# Designing a minibinder against a Fis family transcriptional regulator

An arginine on one of the target's helices sits among acidic side chains from our starting minibinder. It belongs to a Fis family transcriptional regulator from Actinomycetes, of which our sequence may be a single domain.

The target: MSIRWERLFDDLEARLVADEALDLAAEVADRTRHERAQVGMAERLSAMRHGPPVVVEVAGLGRSVGSVLDVGADWVLLGPTPQRAVLAPFSALRSLSGLTGKAGTVSRVARGFTCAAALRAISRDRAPVTVVDVGGARFTGTIDAVGQGIMDIAEHALDLPRRPENVRELRVLPLSALAAVVRD

The starting binder: SIEEIAERVRLKYFNKQKEIIEKGSGSIEDLDEFSNDIIDDLEGNPDLDGFDYDSDNEEDENIDIKDQIVEVVFEGYRKVEDEIIELNEERRRQ

Co-folded model of the target and the binder:
């Protein structure tokens, strides 16, 4: 689907074509727009699981290139590997490239696993992470809790445990300001 | 207990994965139906009072319990789904 659409669009950009070719390209583009209007971000990204890497622009974090490792209700996990991954809510994705025109199925199972639930799982694991907000601020440390639309971050160096003497700051971040959680 | 419920869900997905491996094939539609049955059983479980898999109520006092069960279901689903994809890919290569 997307290969045919991209090819036709590129042909129009690369050269001037007969009116008949332009009419066909417009018809294909219109059908493509209708099909994509029936699917959301989770479906588009789910089709990329087990596929080639994507390029995303994440508010505050910038350009990230990675394989789609997993997709939940409103979040994506990108990385070259599970050890070097970026978890981003869909709301922080400013643009994406490298997606196919296909839509993957988003199961009821995946629709139940929200970004807040994923953040609570990271918190339960006590994993040191880098939290990035949409303004580009970075906070290294531990997610202490995820509340109603907010998260608590204990700032500490990534190589130090979460202990009172290592905590530089206790922060509250609204989830609407969250851009990414990065694992190294 | 919550731990017993989680273990039963893990076992159900393990047995489903074993079934798919023994058959040499599977389908996502069958996995989705299987998973819906698991979710429906969880929503009817008296030990999980008020459990609603599709709910996004962050004020739920049992949100940690819900998140743990949701994670177990998600992990089980992904393991079987990945097996189906791998088996279908092997069949295509043959």
């Amino acid at each position: 689907m997307s290969i045919r659409w991209e090819r036709l669009f590129d042909d129009l950009e690369a050269r001037l074509v007969a009116d008949e070719a332009l009419d066909l390209a417009a018809e294909v583009a219109d059908r493509t727009r209708h099909e994509r209007a029936q699917v959301g971000m989770a479906e588009r990204l789910s089709a990329m699981r087990h596929g080639p890497p994507v390029v995303v622009e994440v508010a505050g974090l910038g350009r990230s290139v990675g394989s789609v490792l997993d997709v939940g209700a409103d979040w994506v996990l990108l990385g070259p590997t599970p050890q070097r991954a970026v978890l981003a809510p869909f709301s922080a994705l400013r643009s994406l490239s490298g997606l196919t025109g296909k839509a993957g199925t988003v199961s009821r199972v995946a629709r139940g696993f929200t970004c807040a639930a994923a953040l609570r799982a990271i918190s339960r694991d006590r994993a040191p992470v880098t939290v990035v907000d949409v303004g580009g601020a970075r906070f290294t440390g531990t997610i202490d809790a995820v509340g109603q639309g907010i998260m608590d971050i204990a700032e500490h160096a990534l190589d130090l445990p979460r202990r009172p003497e290592n905590v530089r700051e206790l922060r509250v971040l609204p989830l609407s300001a969250l851009a990414a959680v990065v694992r190294d | 207990s919550i731990e017993e419920i989680a273990e039963r869900v893990r076992l159900k997905y393990f047995n489903k994965q074993k079934e798919i491996i023994e058959k040499g094939s599977g389908s996502i539609e069958d996995l989705d139906e299987f998973s819906n049955d698991i979710i429906d059983d969880l929503e009817g479980n008296p030990d999980l009072d008020g459990f609603d898999y599709d709910s996004d109520n962050e004020e739920d006092e049992n949100i940690d319990i819900k998140d743990q069960i949701v994670e177990v279901v998600f992990e089980g689903y992904r393991k079987v789904e990945d097996e189906i994809i791998e088996l279908n890919e092997e069949r295509r290569r043959q």

That arginine is the target's Arg108, met by the binder's second helix and the following loop. The binder's third helix crosses target Val109 and Phe113, running from Arg124 to Arg49. Every structure here is modelled, and every effect on binding is computed from those structures, not measured.

## Tyr53 to Met, Val73 to Tyr, Phe74 to Lys

We begin with Tyr53 to Met, Val73 to Tyr and Phe74 to Lys, and the candidate is predicted to bind far worse. All the original residues touch target Val109, with Phe74 also reaching Trp75 and Phe113. Lysine plausibly suits this greasy patch poorly, but the candidate cannot be placed reliably, so its contacts are unknown.

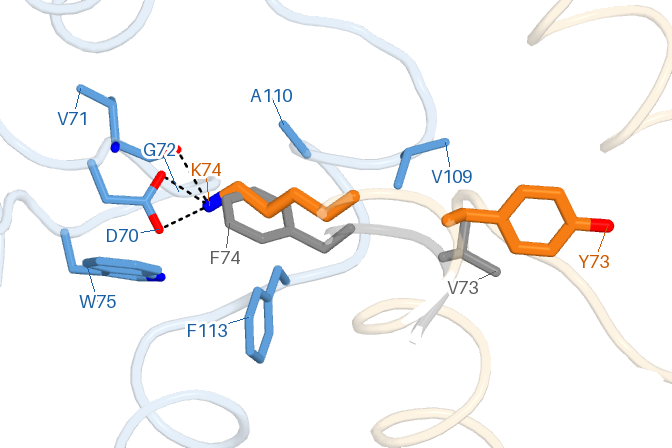
Phe74 to Lys and Val73 to Tyr near target Trp75, Val109 and Phe113, with old side chains gray, new ones orange and target residues blue. In every panel, a dashed line is a polar contact in that particular model; the text goes by what most predictions agree on, which may be fewer bonds.

## Asp32 to Glu, Phe74 to Leu

With Asp32 to Glu and Phe74 to Leu, the modelled interaction gets weaker. Glu32, in the second helix, gains a hydrogen bond to target Ser107. Leucine keeps target Val109, Ala110 and Phe113 but misses Asp70 and Trp75, suggesting that hydrophobicity alone cannot replace the ring.

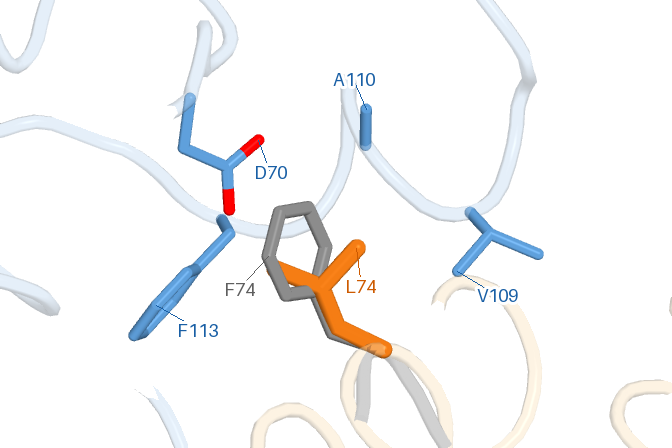
Phe74 to Leu beside target Asp70, Val109 and Phe113, with the old binder overlaid on the new pose.

## Asp32 to Glu, Arg78 to Lys

Pairing Asp32 to Glu with Arg78 to Lys is expected to reduce affinity. On the third helix, lysine preserves the salt bridge to target Asp70 but loses arginine's hydrogen bond to the target's Val71 backbone. Glu32, resting against target Ser107, is shared with the previous candidate and could contribute to both setbacks.

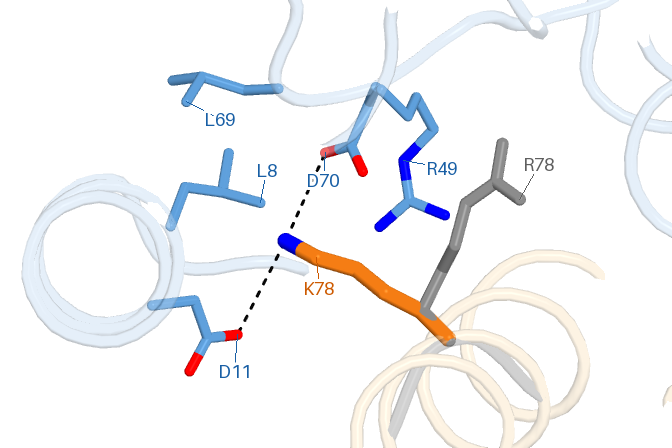
Arg78 to Lys near target Arg49 and Asp70, with the old binder superimposed on the new pose.

## Asp67 to Ser, Ile85 to Tyr

Asp67 to Ser and Ile85 to Tyr, both in the third helix, are together predicted to stabilize the complex. Serine gives up a salt bridge to target Arg120 but hydrogen-bonds to Arg124. Tyrosine lies against target His50, which isoleucine only grazes. Either could explain the gain, and both enter the working design.

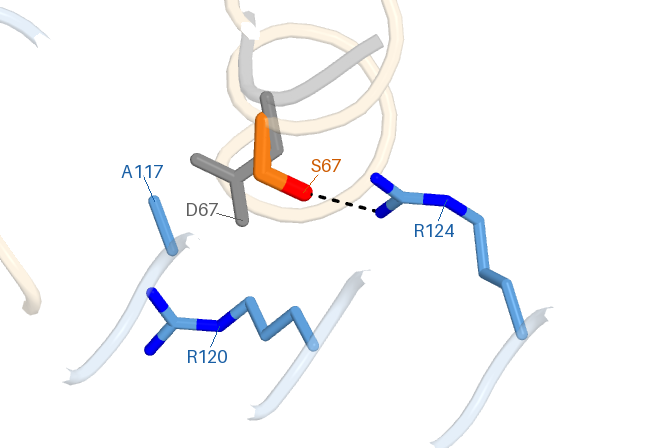
Asp67 to Ser among target Ala117, Arg120 and Arg124.

## Glu58 to Arg, Ile63 to Met, Phe74 to Leu

A candidate carrying Glu58 to Arg, Ile63 to Met and Phe74 to Leu is predicted to bind much more weakly than this working design. Arg58 and Met63 reach target Gln148, but leucine again loses Asp70 and Trp75. Adding positive charge near an arginine-rich surface may compound the cost.

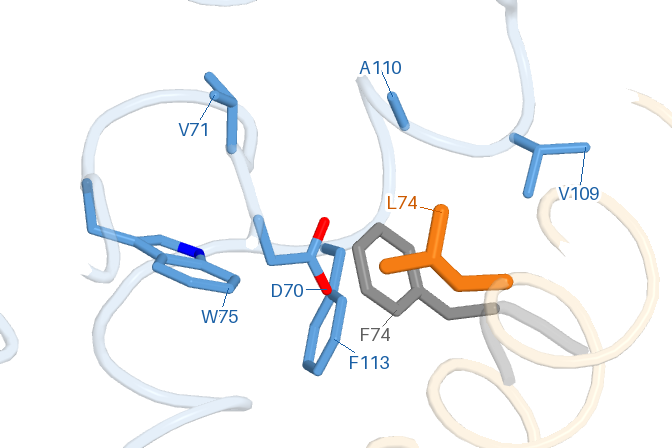
Phe74 to Leu with target Asp70, Trp75, Val109 and Phe113.

## Ile39 to Asp, Tyr53 to Gln, Glu59 to Gln

Next come Ile39 to Asp, Tyr53 to Gln and Glu59 to Gln, which are predicted to destabilize the complex greatly. Aspartate largely loses isoleucine's packing against target Arg108, neither glutamine holds a contact, and the binder shifts. Losing tyrosine probably matters, since it both covers target Val109 and hydrogen-bonds to its backbone.

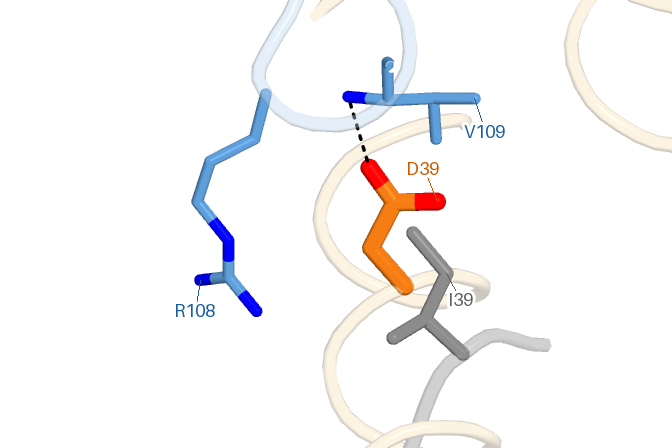
Ile39 to Asp beside target Arg108 and Val109.

## Ser35 to Thr, Asp54 to Glu, Glu81 to Asp

Ser35 to Thr, Asp54 to Glu and Glu81 to Asp make the modelled interaction much weaker. Position 35 stays marginal, Asp81 keeps the salt bridge to target Arg49, and Glu54 pairs with target Arg111 as well as Arg108. Binder Arg78 lets go of target Arg49 and Val71, but the contacts do not clearly explain so large a loss.

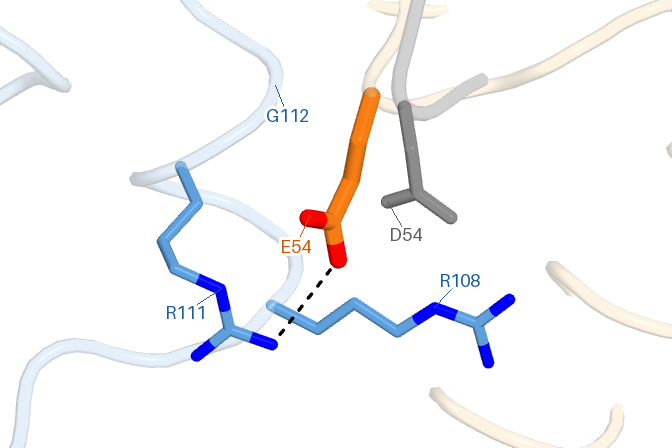
Asp54 to Glu near target Arg108 and Arg111.

## Asp54 to Asn, Glu71 to Asn

Changing Asp54 to Asn and Glu71 to Asn gives a candidate predicted to bind worse. The loop's salt bridge to target Arg108 disappears, and the shorter Asn71 keeps target Phe113 but loses Ala121 and Arg124. Lost charge, lost reach or both may be responsible.

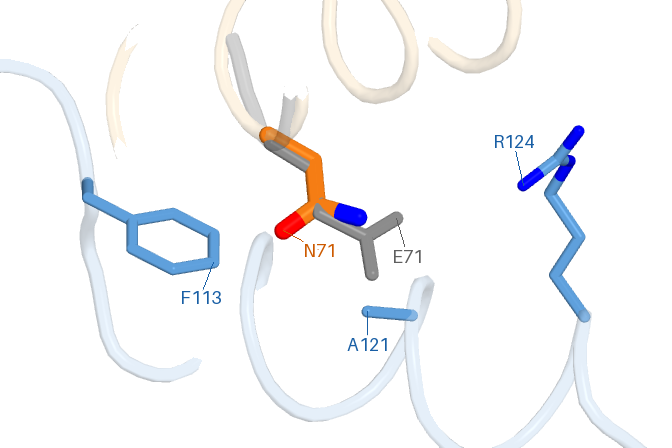
Glu71 to Asn with target Phe113, Ala121 and Arg124.

## Asp40 to Trp, Ser67 to Gln

Asp40 to Trp with Ser67 to Gln is expected to reduce affinity sharply. Tryptophan forfeits a second-helix salt bridge to target Arg108 and finds no lasting partner. Glutamine hydrogen-bonds to the target's Ala117 backbone instead of Arg124, so the hold on both arginines appears to suffer.

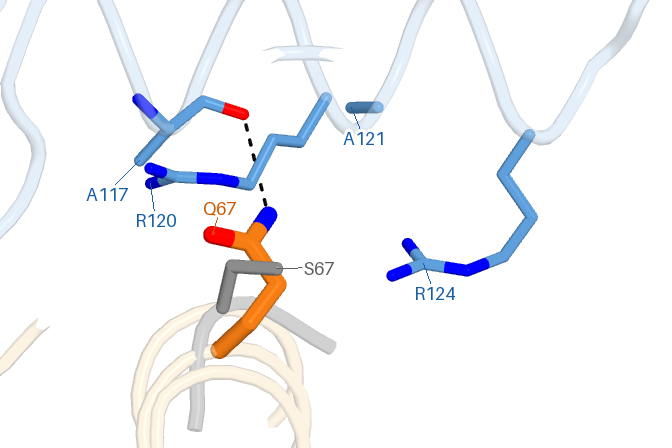
Ser67 to Gln among target Ala117, Arg120 and Arg124.

## Asp54 to Glu, Val72 to Thr

Asp54 to Glu and Val72 to Thr leave predicted binding about the same. Here Glu54 trades target Arg108 for Arg111, plausibly an even exchange, while neither residue at binder position 72 engages the target. The working design stays as it is.

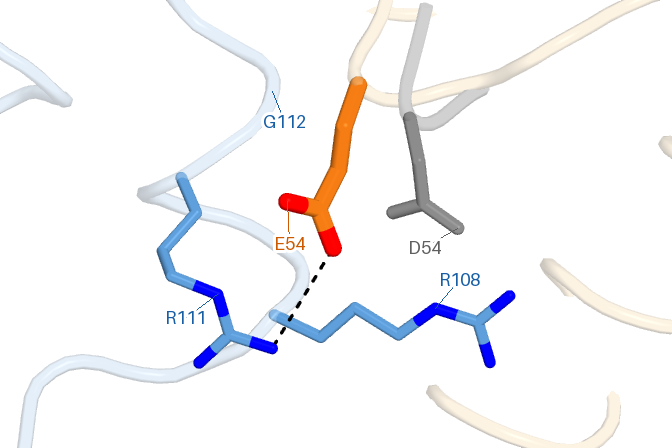
Asp54 to Glu beside target Arg108, Arg111 and Gly112.

## Asp54 to Glu, Asp56 to Pro, Glu71 to Gln

With Asp54 to Glu, Asp56 to Pro and Glu71 to Gln, the candidate is predicted to bind more tightly. The longer acid at 54 bridges target Arg108 and Arg111. Proline only brushes target Thr114, as aspartate does, but may stiffen the loop. Gln71 preserves packing against target Phe113 and Ala121, replacing the Arg124 salt bridge with a hydrogen bond. We cannot credit any mutation alone, and all three join the working design.

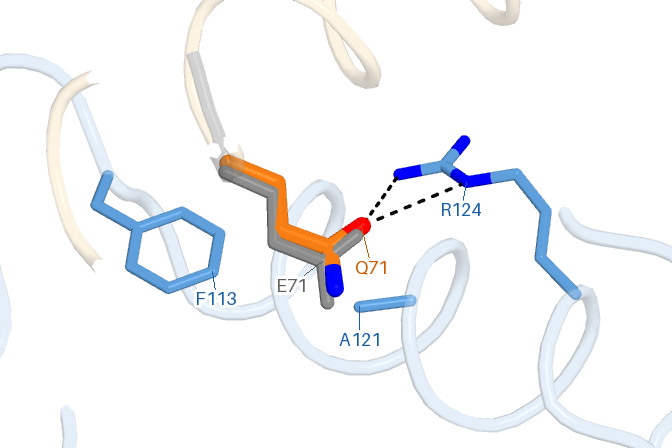
Glu71 to Gln near target Phe113, Ala121 and Arg124.

## Glu54 to Tyr, Glu58 to Gln

When we change Glu54 to Tyr and Glu58 to Gln, the modelled interaction gets far weaker. Tyrosine hardly engages target Arg108 and Arg111, and position 58's salt bridge to target Arg120 becomes a hydrogen bond. This suggests that the loop needs its negative charge.

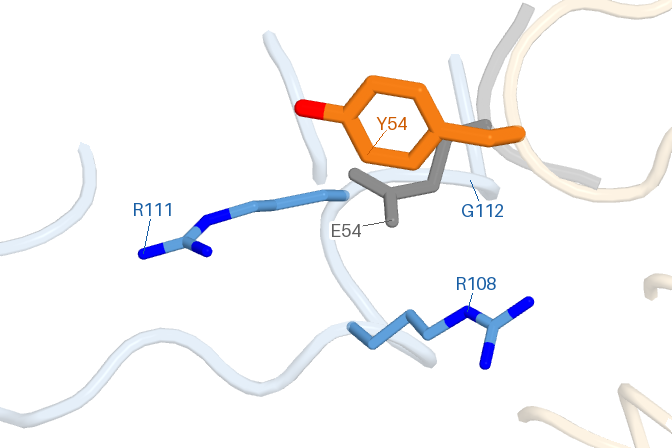
Glu54 to Tyr beside target Arg108 and Arg111.

## Gln68 to Glu, Phe74 to His

Gln68 to Glu with Phe74 to His is predicted to bind about equally well, and neither mutation is kept. Position 68 still rests against target Arg124. Histidine loses target Trp75 but retains Val109, Ala110 and Phe113 and hydrogen-bonds to Asp70, so a polar ring may compensate for lost packing.

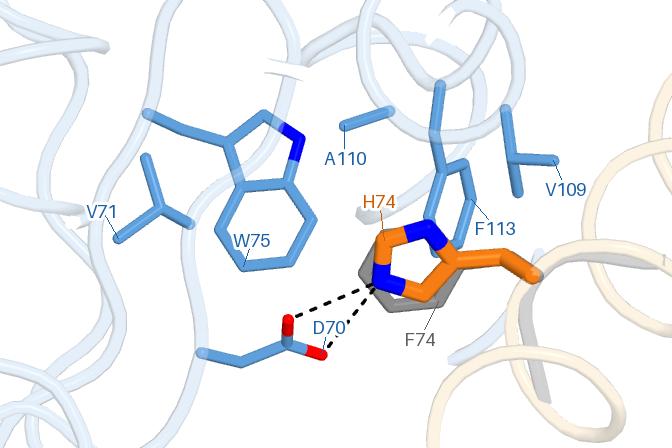
Phe74 to His among target Asp70, Trp75, Val109 and Phe113.

## Tyr53 to Asn, Asp64 to His, Phe74 to Val

Together, Tyr53 to Asn, Asp64 to His and Phe74 to Val are predicted to destabilize the complex severely. Asn53 loses target Val109, His64 loses the salt bridge to target Arg124, and the small valine keeps only Val109 and Phe113. The binder repositions, perhaps for want of its aromatic anchors, and its Glu54 leaves target Arg108 for Arg120.

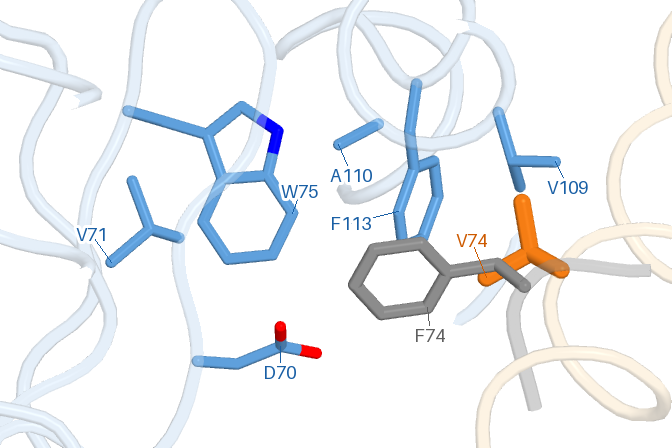
Phe74 to Val with target Trp75, Val109 and Phe113.

## Asn36 to Ser, Tyr77 to Asn

Asn36 to Ser and Tyr77 to Asn leave expected affinity essentially unchanged and are not adopted. Ser36 gains a backbone hydrogen bond to target Arg108, while Asn77 keeps target Val109 but loses Ser107. Binder Arg78 again releases target Arg49 and Val71, so those contacts may be dispensable.

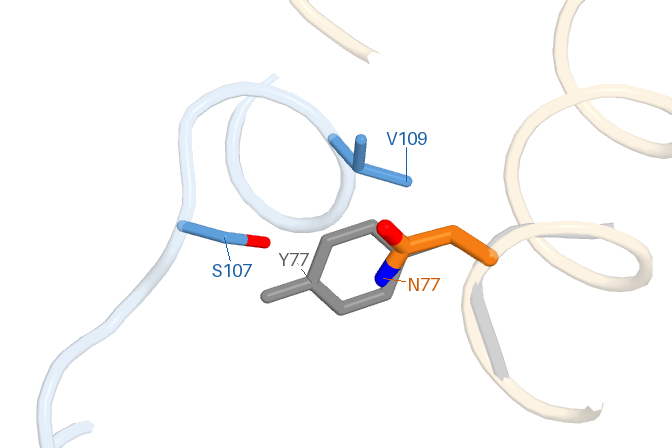
Tyr77 to Asn beside target Ser107 and Val109.

## What this target wants from a binder

The best design overall carries Asp54 to Glu, Asp56 to Pro, Asp67 to Ser, Glu71 to Gln and Ile85 to Tyr. It is predicted to bind far better than the start, with a confidently modelled interface.

Its sequence: SIEEIAERVRLKYFNKQKEIIEKGSGSIEDLDEFSNDIIDDLEGNPDLDGFDYESPNEEDENIDIKSQIVQVVFEGYRKVEDEIYELNEERRRQ

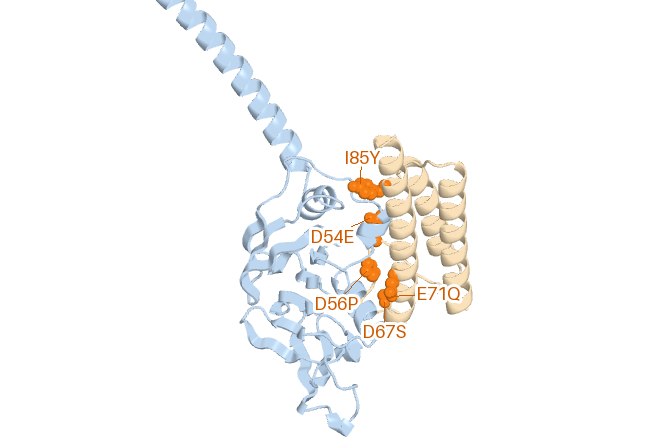
The whole final complex, with the target pale blue, the binder pale orange and side chains that differ from the start as orange spheres.

The predictions favor aromatic rings at binder positions 53 and 74, over the target's Val109 and Phe113 patch: tyrosine at 53 and phenylalanine at 74, where histidine appears tolerable. Around this core they favor acids, with binder positions 40, 43 and 54 facing target Arg108, 54 also reaching Arg111, 58 facing Arg120, 64 facing Arg124, and 81 and 82 facing Arg49.

Along the binder's third helix, they favor a small hydrogen-bonding residue at 67, a polar side chain long enough to reach target Arg124 at 71, and tyrosine at 85 against target His50. They argue against removing the central rings, stripping negative charge from positions 40, 54 and 58, or replacing Ile39 with an acid. Because the mutations come in groups, each of these preferences remains an inference.